# Redesigning a Minibinder at the Cysteine Loop of a PTS EIIB Domain

A single cysteine, the only one in the chain, marks the surface this binder is aimed at. The target is a bacterial PTS EIIB type-2 domain-containing protein, and in EIIB domains a cysteine like this one carries a phosphoryl group on its way to an incoming sugar. The residues after it form a glycine-rich loop, where much of the accessible surface is backbone.

Target sequence: MKDKVNILLVCGYGVGSSLLLKMTAEKQMVKYGINAEMKHTSAGEASGFSDWADIIAVNSKLADIVNEREFPGKHIIKIMNIMNGDEVGSAINNVVQEYYKDAIKR

The binder is an 89-residue helical minibinder.

Starting design: SRGDEREAIALSRRLMRAVDEERPEEITQRKIRRLIPLLKRLATGSRAEYLQAVINDLEMYAREGPITPKILMNGLWVLAEAVISILQQ

The two are predicted to dock like this:
Amino acid sequence: MKDKVNILLVCGYGVGSSLLLKMTAEKQMVKYGINAEMKHTSAGEASGFSDWADIIAVNSKLADIVNEREFPGKHIIKIMNIMNGDEVGSAINNVVQEYYKDAIKR
Amino acid sequence: SRGDEREAIALSRRLMRAVDEERPEEITQRKIRRLIPLLKRLATGSRAEYLQAVINDLEMYAREGPITPKILMNGLWVLAEAVISILQQ
Repeated sequence: MKDKVNILLVCGYGVGSSLLLKMTAEKQMVKYGINAEMKHTSAGEASGFSDWADIIAVNSKLADIVNEREFPGKHIIKIMNIMNGDEVGSAINNVVQEYYKDAIKR
Repeated sequence: SRGDEREAIALSRRLMRAVDEERPEEITQRKIRRLIPLLKRLATGSRAEYLQAVINDLEMYAREGPITPKILMNGLWVLAEAVISILQQ
């Protein structure tokens, strides 16, 4: 039913690294034809976005800081290398293909 | 320059190694402050936006005290890996 996914990009204690992850993801959404809205945040502020987010992409070194209980019913993706477009893009696309098919542009 | 790129990568690898080996005493403000101007000189062209995001976070680390909590060390590791990824593309 949703034709747009809300993606939260989480990385690092500051916001610069989460911005890098967001920039990587934005290029990949164009490549996969995914209609997405994206916000980036630090790990410490991520829980404030739990109502808005459908998908949380987080760096795997910081994944333990994202408490899954704060994101009930949300899809959490762990990213090893935030600059790796193939990893980021395929991980998001796998979730969208299974749960958010209406967000894929035709 | 090629020299600036090699030094930035080498510093980044040293920081990552210090984090991996849990040696916070090797993660010094001096190393971070040495890395920042290298990245500022390299932040040109298509790399500028990417390196500036790294620089902004590194400047936060450079202003504060010891980087000993594991969350801060892991955050620094991620930034250092990003430097290498950006410069080796």

Every structure and every outcome described here was computed, not measured in a laboratory, so all statements about binding are predictions.

The cysteine is C11, and the loop after it runs through G12, Y13, G14, V15 and G16. Around it lie a greasy patch (L19, L20, M23), a strand residue (N59), a loop with K61 and L62, and another loop from M80 to M83. The starting binder covers this ground with two helices. Helix 3 brings E49, Y50, A53, D57 and M60 to the glycine loop and the greasy patch. Helix 4 brings I71, L72, N74, W77, V78 and several residues beyond them to Y13, K61 and the M80 to M83 loop. Each trial below is compared with the reference, meaning the best design so far.

## Trial 1: A53N/L72A/I86V

The first trial combined three mutations, A53N, L72A and I86V. Predicted binding strength for the variant seemed far lower than for the reference, which stayed as it was. In the starting design, the binder's A53 packed on the target's G16 and L20, L72 on Y13, and I86 on M83. The model gave no reliable placement for the variant, so its new contacts can't be read. One plausible factor is that A53N set a polar side chain against a greasy patch, but the three changes were not separated.

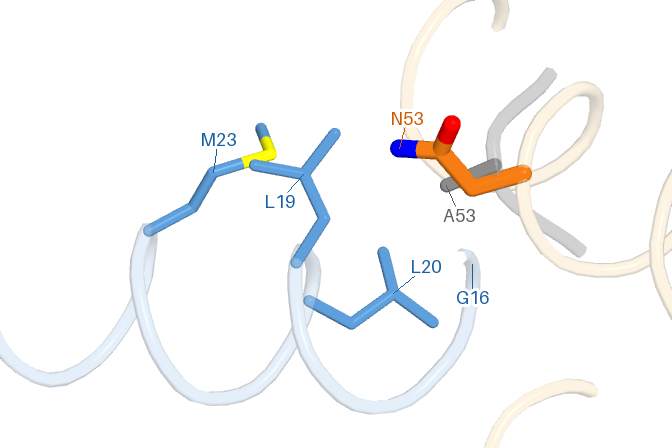
A53N on the binder, with the old side chain in gray, the new one in orange, and target residues G16, L19, L20 and M23 in blue. In every panel, a dashed line is a polar contact in that particular model; the discussion ignores those that don't recur across predictions.

## Trial 2: A53I

This trial made one mutation, A53I, in the middle of helix 3. With it, the binder became a tighter one by prediction, and A53I was carried forward into the new reference. Alanine had reached only G16 and L20 on the target, while isoleucine packed on G16, L19, L20 and M23. The larger hydrophobic side chain probably filled the greasy patch better. There were small costs nearby, as D57 lost its hydrogen bond to the backbone of V15 and M60 its packing on G14.

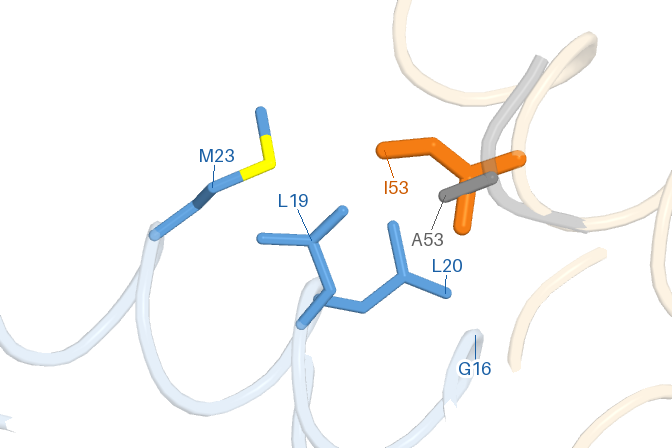
A53I beside target residues G16, L19, L20 and M23.

## Trial 3: I71F

Here I71F changed a residue near the start of helix 4. The variant was expected to keep the affinity of the reference, and the mutation was not carried forward. The binder's I71 had packed on the target's Y13 and I65, whereas F71 made only slight contact with L62. Losing that packing might have been expected to cost something, so the contacts don't explain the level result.

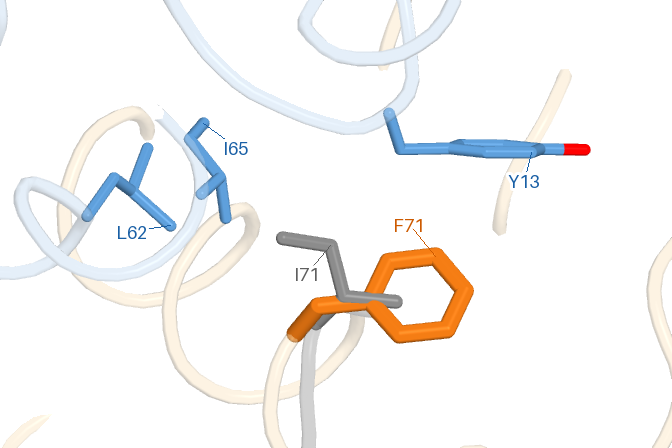
I71F beside target residues Y13, L62 and I65.

## Trial 4: D20H

D20H altered helix 1, at the edge of the interface. For predicted binding to the target, it was neutral, and the reference stood. D20 had formed a salt bridge with the target's K61, and H20 made no lasting contact. D57 also lost its packing on G14. Since the charge pair vanished without a predicted penalty, it probably contributed little in this setting.

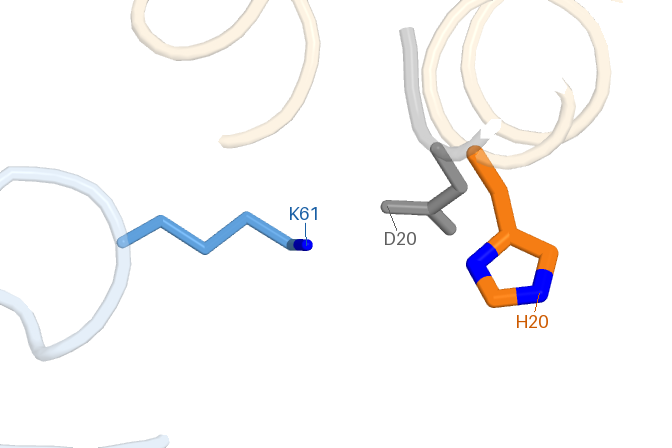
D20H beside target residue K61.

## Trial 5: V78I

V78I lengthened a side chain by one carbon in the middle of helix 4. Predicted binding strength was level with that of the reference, which was kept. The binder's V78 packed on N59 and L62 of the target, and I78 reached C11, N59, K61, L62 and I82. N74 lost its packing on L62 in exchange. The wider contact brought no predicted gain, perhaps because valine already met this site's need for a hydrophobic side chain.

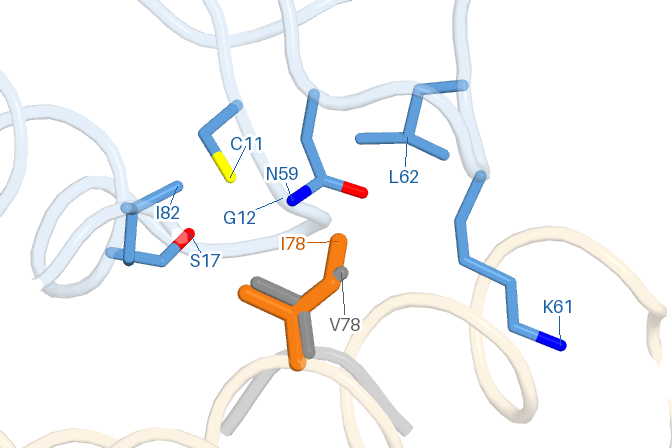
V78I beside target residues C11, G12, S17, N59, K61, L62 and I82.

## Trial 6: V19F/I53T/N74E

Three mutations came together: V19F in helix 1, I53T in helix 3 and N74E in helix 4. With them, the binder became a much weaker one by prediction, and none was kept. T53 lost the packing on the target's M23 that I53 had made. N74 had hydrogen-bonded to the backbone of K61 and packed on that residue, but E74 packed only on L62. The salt bridge from D20 to K61 also disappeared, while position 19 grazed K61 before and after. The lost contacts fit the result, though this trial can't divide the blame.

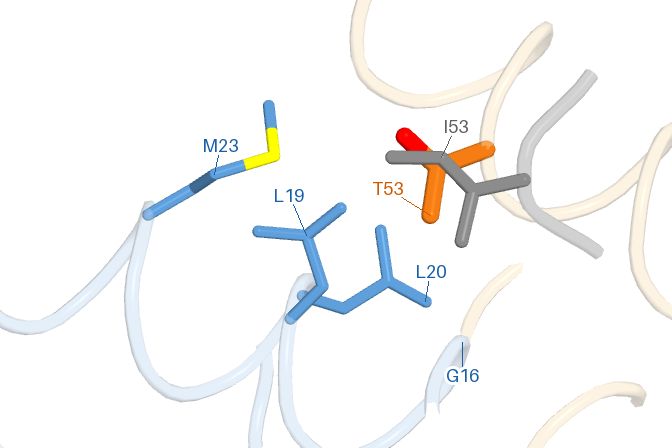
I53T, from the triple mutant, beside target residues G16, L19, L20 and M23.

## Trial 7: V78Q

V78Q put a polar side chain at the helix 4 position where isoleucine had been tried. The variant was predicted to lose a great deal of affinity for the target, and the reference was unchanged. Q78 gained a hydrogen bond to the target's N59 and still packed on it, but the packing on L62 was gone. D57 also stopped packing on G14. The likely reason is that one hydrogen bond did not repay the cost of burying a polar group in a mostly hydrophobic spot.

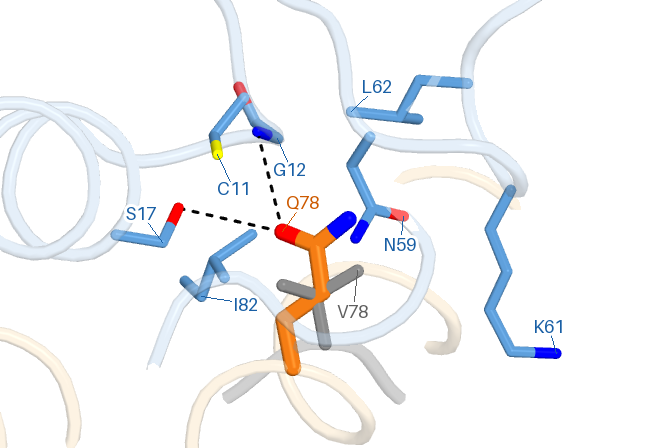
V78Q beside target residues C11, G12, S17, N59, K61, L62 and I82.

## Trial 8: I53T

I53T was now tested by itself. For predicted binding it was detrimental, though less severely than the triple mutant that had contained it, and I53 stayed. Threonine kept the contacts with the target's G16, L19 and L20 but no longer reached M23. Being smaller and more polar than isoleucine, it probably filled the greasy patch less well.

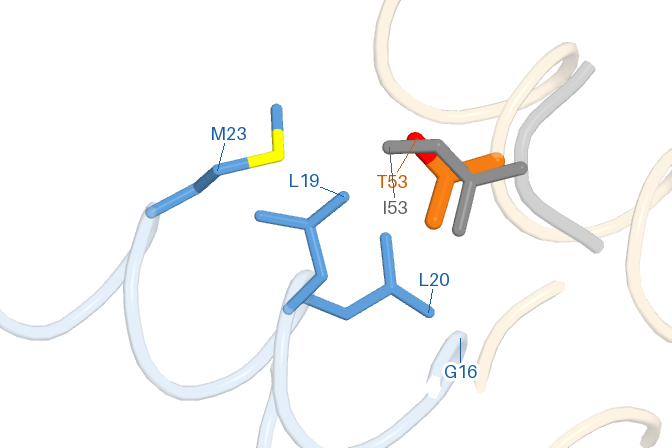
I53T as a single mutation beside target residues G16, L19, L20 and M23.

## Trial 9: Y50D/I53F/W77D

This trial joined Y50D and I53F in helix 3 with W77D in helix 4. Predicted binding strength seemed far lower than for the reference, which was retained. Y50 had packed on the target's L20, M23 and M83 and hydrogen-bonded to K27, while W77 had packed on K61. The variant had no pose clear enough to show what replaced these contacts. Trading two large aromatic side chains for small charged ones probably removed much of the packing, but the share due to I53F is unknown.

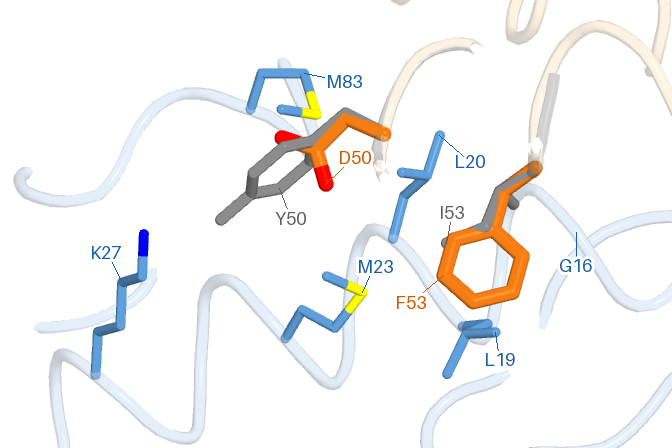
Y50D and I53F, laid onto the earlier design's pose, beside target residues G16, L19, L20, M23, K27 and M83.

## Trial 10: D20W/G75V

D20W in helix 1 was paired with G75V in helix 4. The binder became a weaker one by prediction, and neither mutation was kept. W20 lost the salt bridge to the target's K61 and found no stable partner. V75 did gain packing on G12 and L62, where G75 had only grazed L62, but D57 lost its packing on G14 and N74 its packing on L62. The contacts show both gains and losses, and don't settle which mutation did the harm.

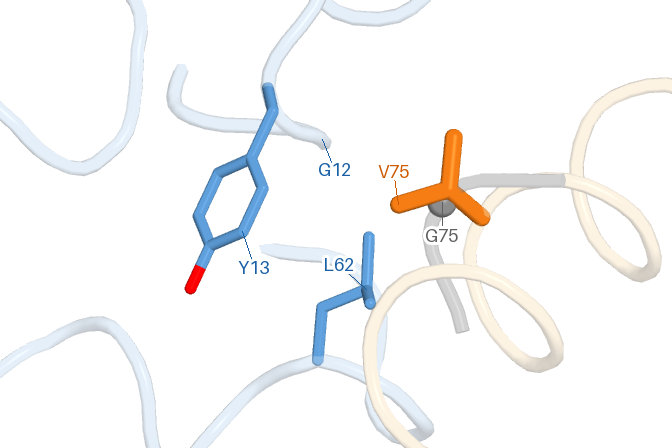
G75V, from the double mutant, beside target residues G12, Y13 and L62.

## Trial 11: E49D/I71T/E81P

E49D, I71T and E81P were introduced together. The variant was expected to lose much of its affinity for the target, so the reference stood. D49 no longer packed on the target's M23, T71 kept Y13 but lost I65, and P81 lost E81's light contacts with N59, M80 and N81. Elsewhere, L72 let go of Y13, N74 lost its hydrogen bond to the backbone of K61, and the D20 salt bridge broke. Proline fits poorly inside a helix, which may have contributed, but the three effects can't be separated.

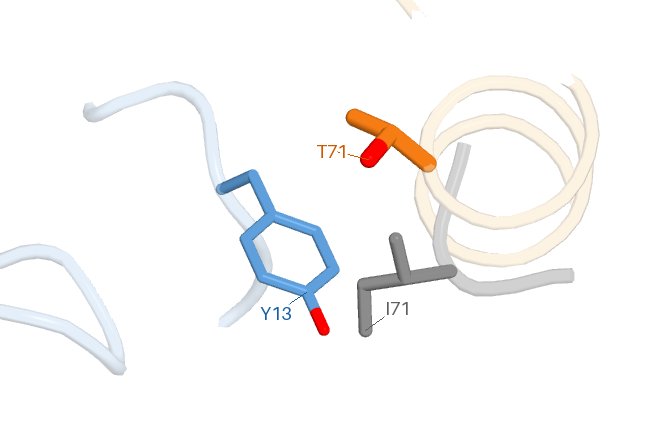
I71T, with the old binder laid onto the new pose, beside target residue Y13.

## Trial 12: D57E/E64M

D57E in helix 3 came with E64M in the loop that follows. For predicted binding the pair was beneficial, and both mutations joined A53I in the new reference. D57 had packed on the target's G14 and hydrogen-bonded to the backbone of G16. E57 kept both contacts and added a hydrogen bond to the backbone of V15. E64 had touched nothing lasting, whereas M64 packed on Y13. The longer acid and the new hydrophobic contact may each have helped, but they were never tested apart.

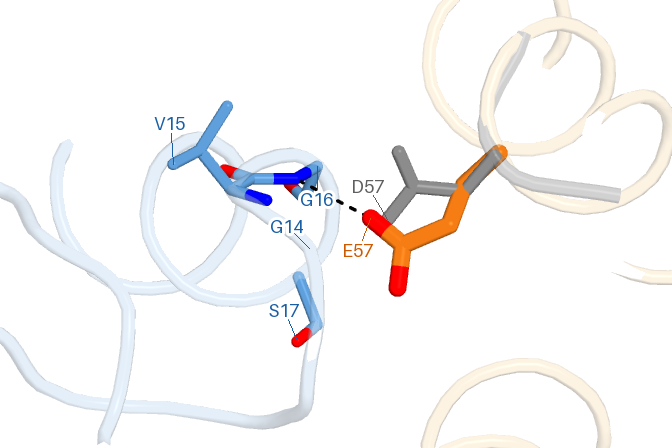
D57E beside target residues G14, V15, G16 and S17.

## Trial 13: V78D/S85D

Two aspartates entered helix 4 through V78D and S85D. Predicted binding strength seemed far lower than for the reference, which was kept. V78 had packed on the target's N59, L62 and I82, while S85 had hydrogen-bonded to N81 and packed on M83. No dependable pose emerged for the variant. A negative charge at position 78, among hydrophobic neighbors, is a likely part of the problem, though S85D was not tested alone.

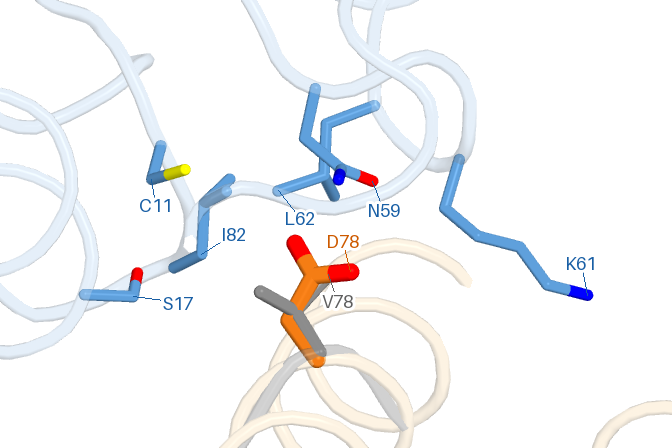
V78D, laid onto the earlier design's pose, beside target residues C11, S17, N59, K61, L62 and I82.

## Trial 14: I53T/V78S/E81R

I53T returned, this time with V78S and E81R. Together they made the binder a much weaker one by prediction, and all three were dropped. The reference had I53 on the target's greasy patch, V78 on N59, L62 and I82, and E81 on N81. The variant's own contacts could not be modelled with confidence. Two hydrophobic side chains had become smaller and more polar, which probably weakened the packing. I53T alone had already been predicted to hurt, but less than this.

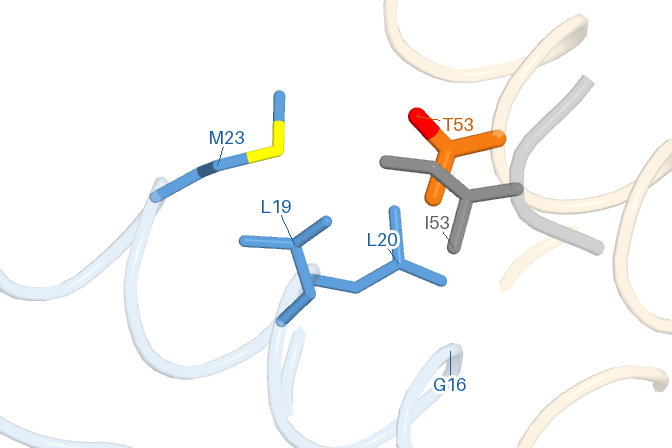
I53T, from the triple mutant, beside target residues G16, L19, L20 and M23.

## Trial 15: I71L/L72N/E81P

Helix 4 took three mutations here: I71L, L72N and E81P. The variant was predicted to lose much of its affinity for the target, and the reference was unchanged. L71 packed on both Y13 and I65 of the target, where I71 had packed only on I65. N72, however, merely grazed Y13, and P81 lost N81. N74 also gave up its hydrogen bond to the backbone of K61, and A82 its packing on M83. The polar N72 and the helix-disrupting proline are both plausible causes, and nothing here separates them.

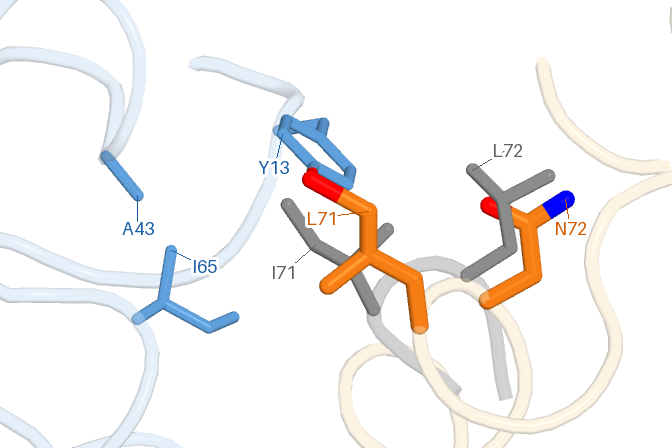
I71L and L72N beside target residues Y13, A43 and I65.

## Trial 16: E57D/I71S

E57D restored the starting residue at position 57, alongside I71S. For predicted binding the pair was detrimental, so E57 and I71 remained. D57 kept its hydrogen bond to the backbone of the target's G16 but lost the one to V15 and the packing on G14. S71 no longer packed on I65 and only brushed L62. The shorter acid and the small polar serine each offered less contact, which may explain the drop, but their shares are unknown.

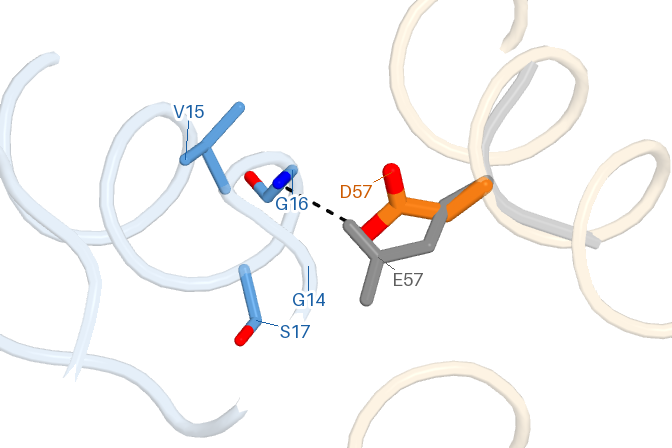
E57D beside target residues G14, V15, G16 and S17.

## Trial 17: M60W

M60W placed a large aromatic side chain toward the end of helix 3. Predicted binding strength was level with that of the reference, which kept M60. The binder's M60 had packed on the target's Y13. W60 packed on Y13 and G14, and I71 gained contact with Y13 as well. The extra contact brought no predicted benefit, possibly because methionine already covered Y13 well enough.

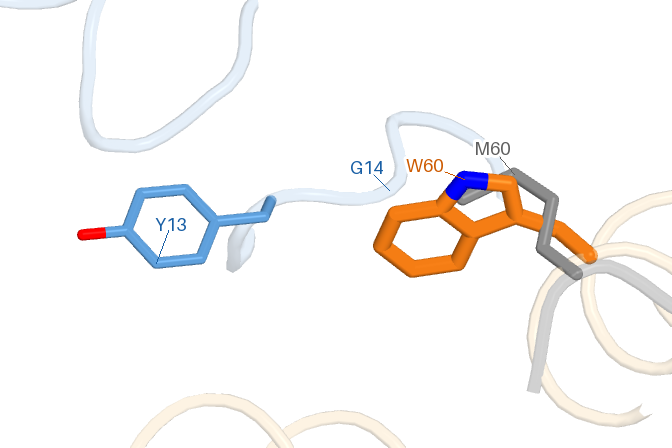
M60W beside target residues Y13 and G14.

## Trial 18: R47I/I71F/G75S

R47I in helix 3 was combined with I71F and G75S in helix 4. With these changes the binder became a tighter one by prediction, and all three were carried forward. I71 had packed only on the target's I65, but F71 now packed on G12, Y13, A43, L62 and I65. S75 packed on G12 and Y13 and hydrogen-bonded to the backbone of Y13, where G75 had only grazed L62. Position 47 had no lasting contact before or after. I71F alone had been neutral in an earlier reference, so its broad packing here may depend on its new surroundings.

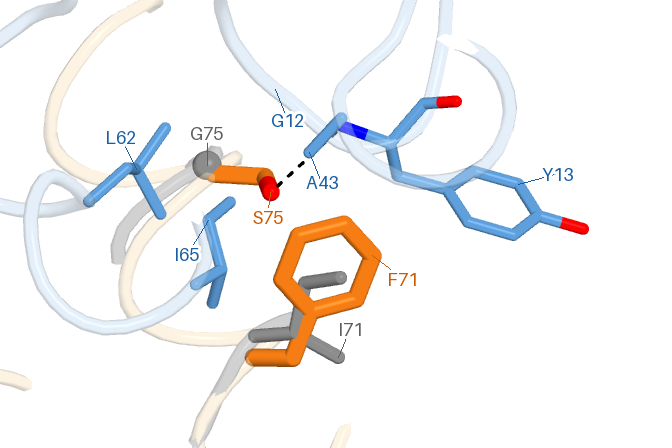
I71F and G75S beside target residues G12, Y13, A43, L62 and I65.

## Trial 19: V19I/L79V/A82P

V19I in helix 1 joined L79V and A82P in helix 4. The variant was expected to lose affinity for the target, and the reference was kept. P82 packed on the target's L20, I82 and M83, more than A82 had, while positions 19 and 79 made the same faint contacts as before. F71 lost L62, S75 lost its packing on Y13, and V78 exchanged C11 for S17. A proline within helix 4 may have disturbed its neighbors, but the trial doesn't isolate it.

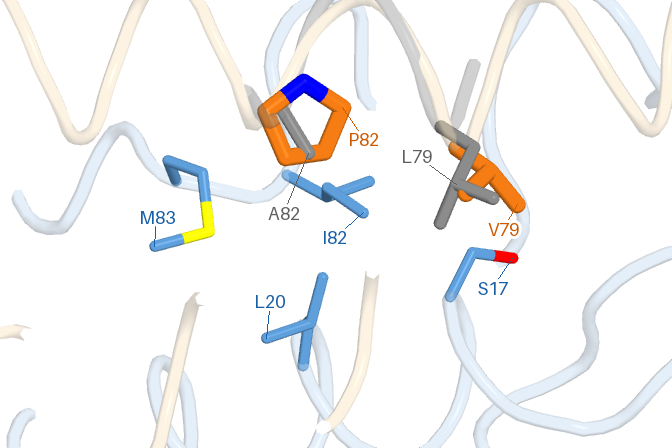
L79V and A82P beside target residues S17, L20, I82 and M83.

## The final design

The best design was the one from trial 18, carrying R47I, A53I, D57E, E64M, I71F and G75S. It was predicted to bind far better than the starting design, with a confidently modelled interface.

Final design: SRGDEREAIALSRRLMRAVDEERPEEITQRKIRRLIPLLKRLATGSIAEYLQIVINELEMYARMGPITPKFLMNSLWVLAEAVISILQQ

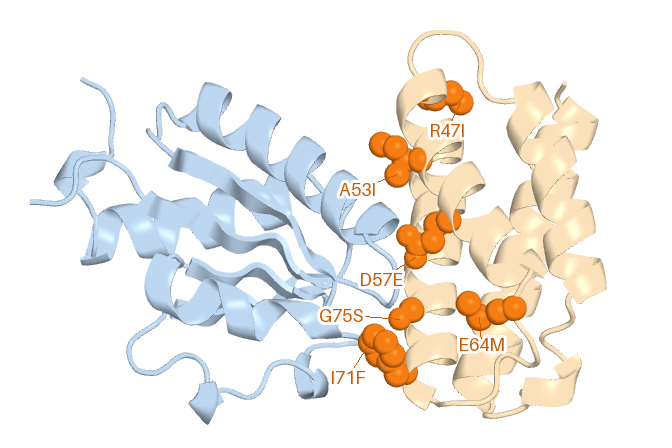
The whole final complex, with the target in pale blue, the binder in pale orange, and the side chains that differ from the start as orange spheres.

## What this target wants from a binder

The predictions favor a hydrophobic side chain at position 53, facing G16, L19, L20 and M23. Isoleucine did better than alanine or threonine in single-mutation tests, while asparagine and phenylalanine appeared only in combinations that fared badly. Position 78 also calls for an aliphatic residue near N59, L62 and I82. Valine and isoleucine were level, glutamine alone was far worse, and aspartate and serine appeared only in failing groups.

The glycine loop seems to suit an acid at position 57 that can hydrogen-bond to its backbone. Glutamate is favored over aspartate, though both comparisons included a second mutation. Around Y13, the predictions favor hydrophobic contact from M60, M64 and L72, with phenylalanine at 71 and serine at 75. The last two were beneficial together, alongside R47I, and phenylalanine alone was neutral. Tryptophan at 60 added nothing.

Y50 and W77 look worth keeping for their contacts with the greasy patch, K27 and K61, though they were only replaced together. The salt bridge from D20 to K61 seems dispensable, since D20H was neutral.

What to avoid, by these predictions, is polar or charged side chains at the buried positions 53 and 78. Proline in helix 4 also deserves caution: every variant with it at 81 or 82 was predicted to bind less well, although always in company with other changes.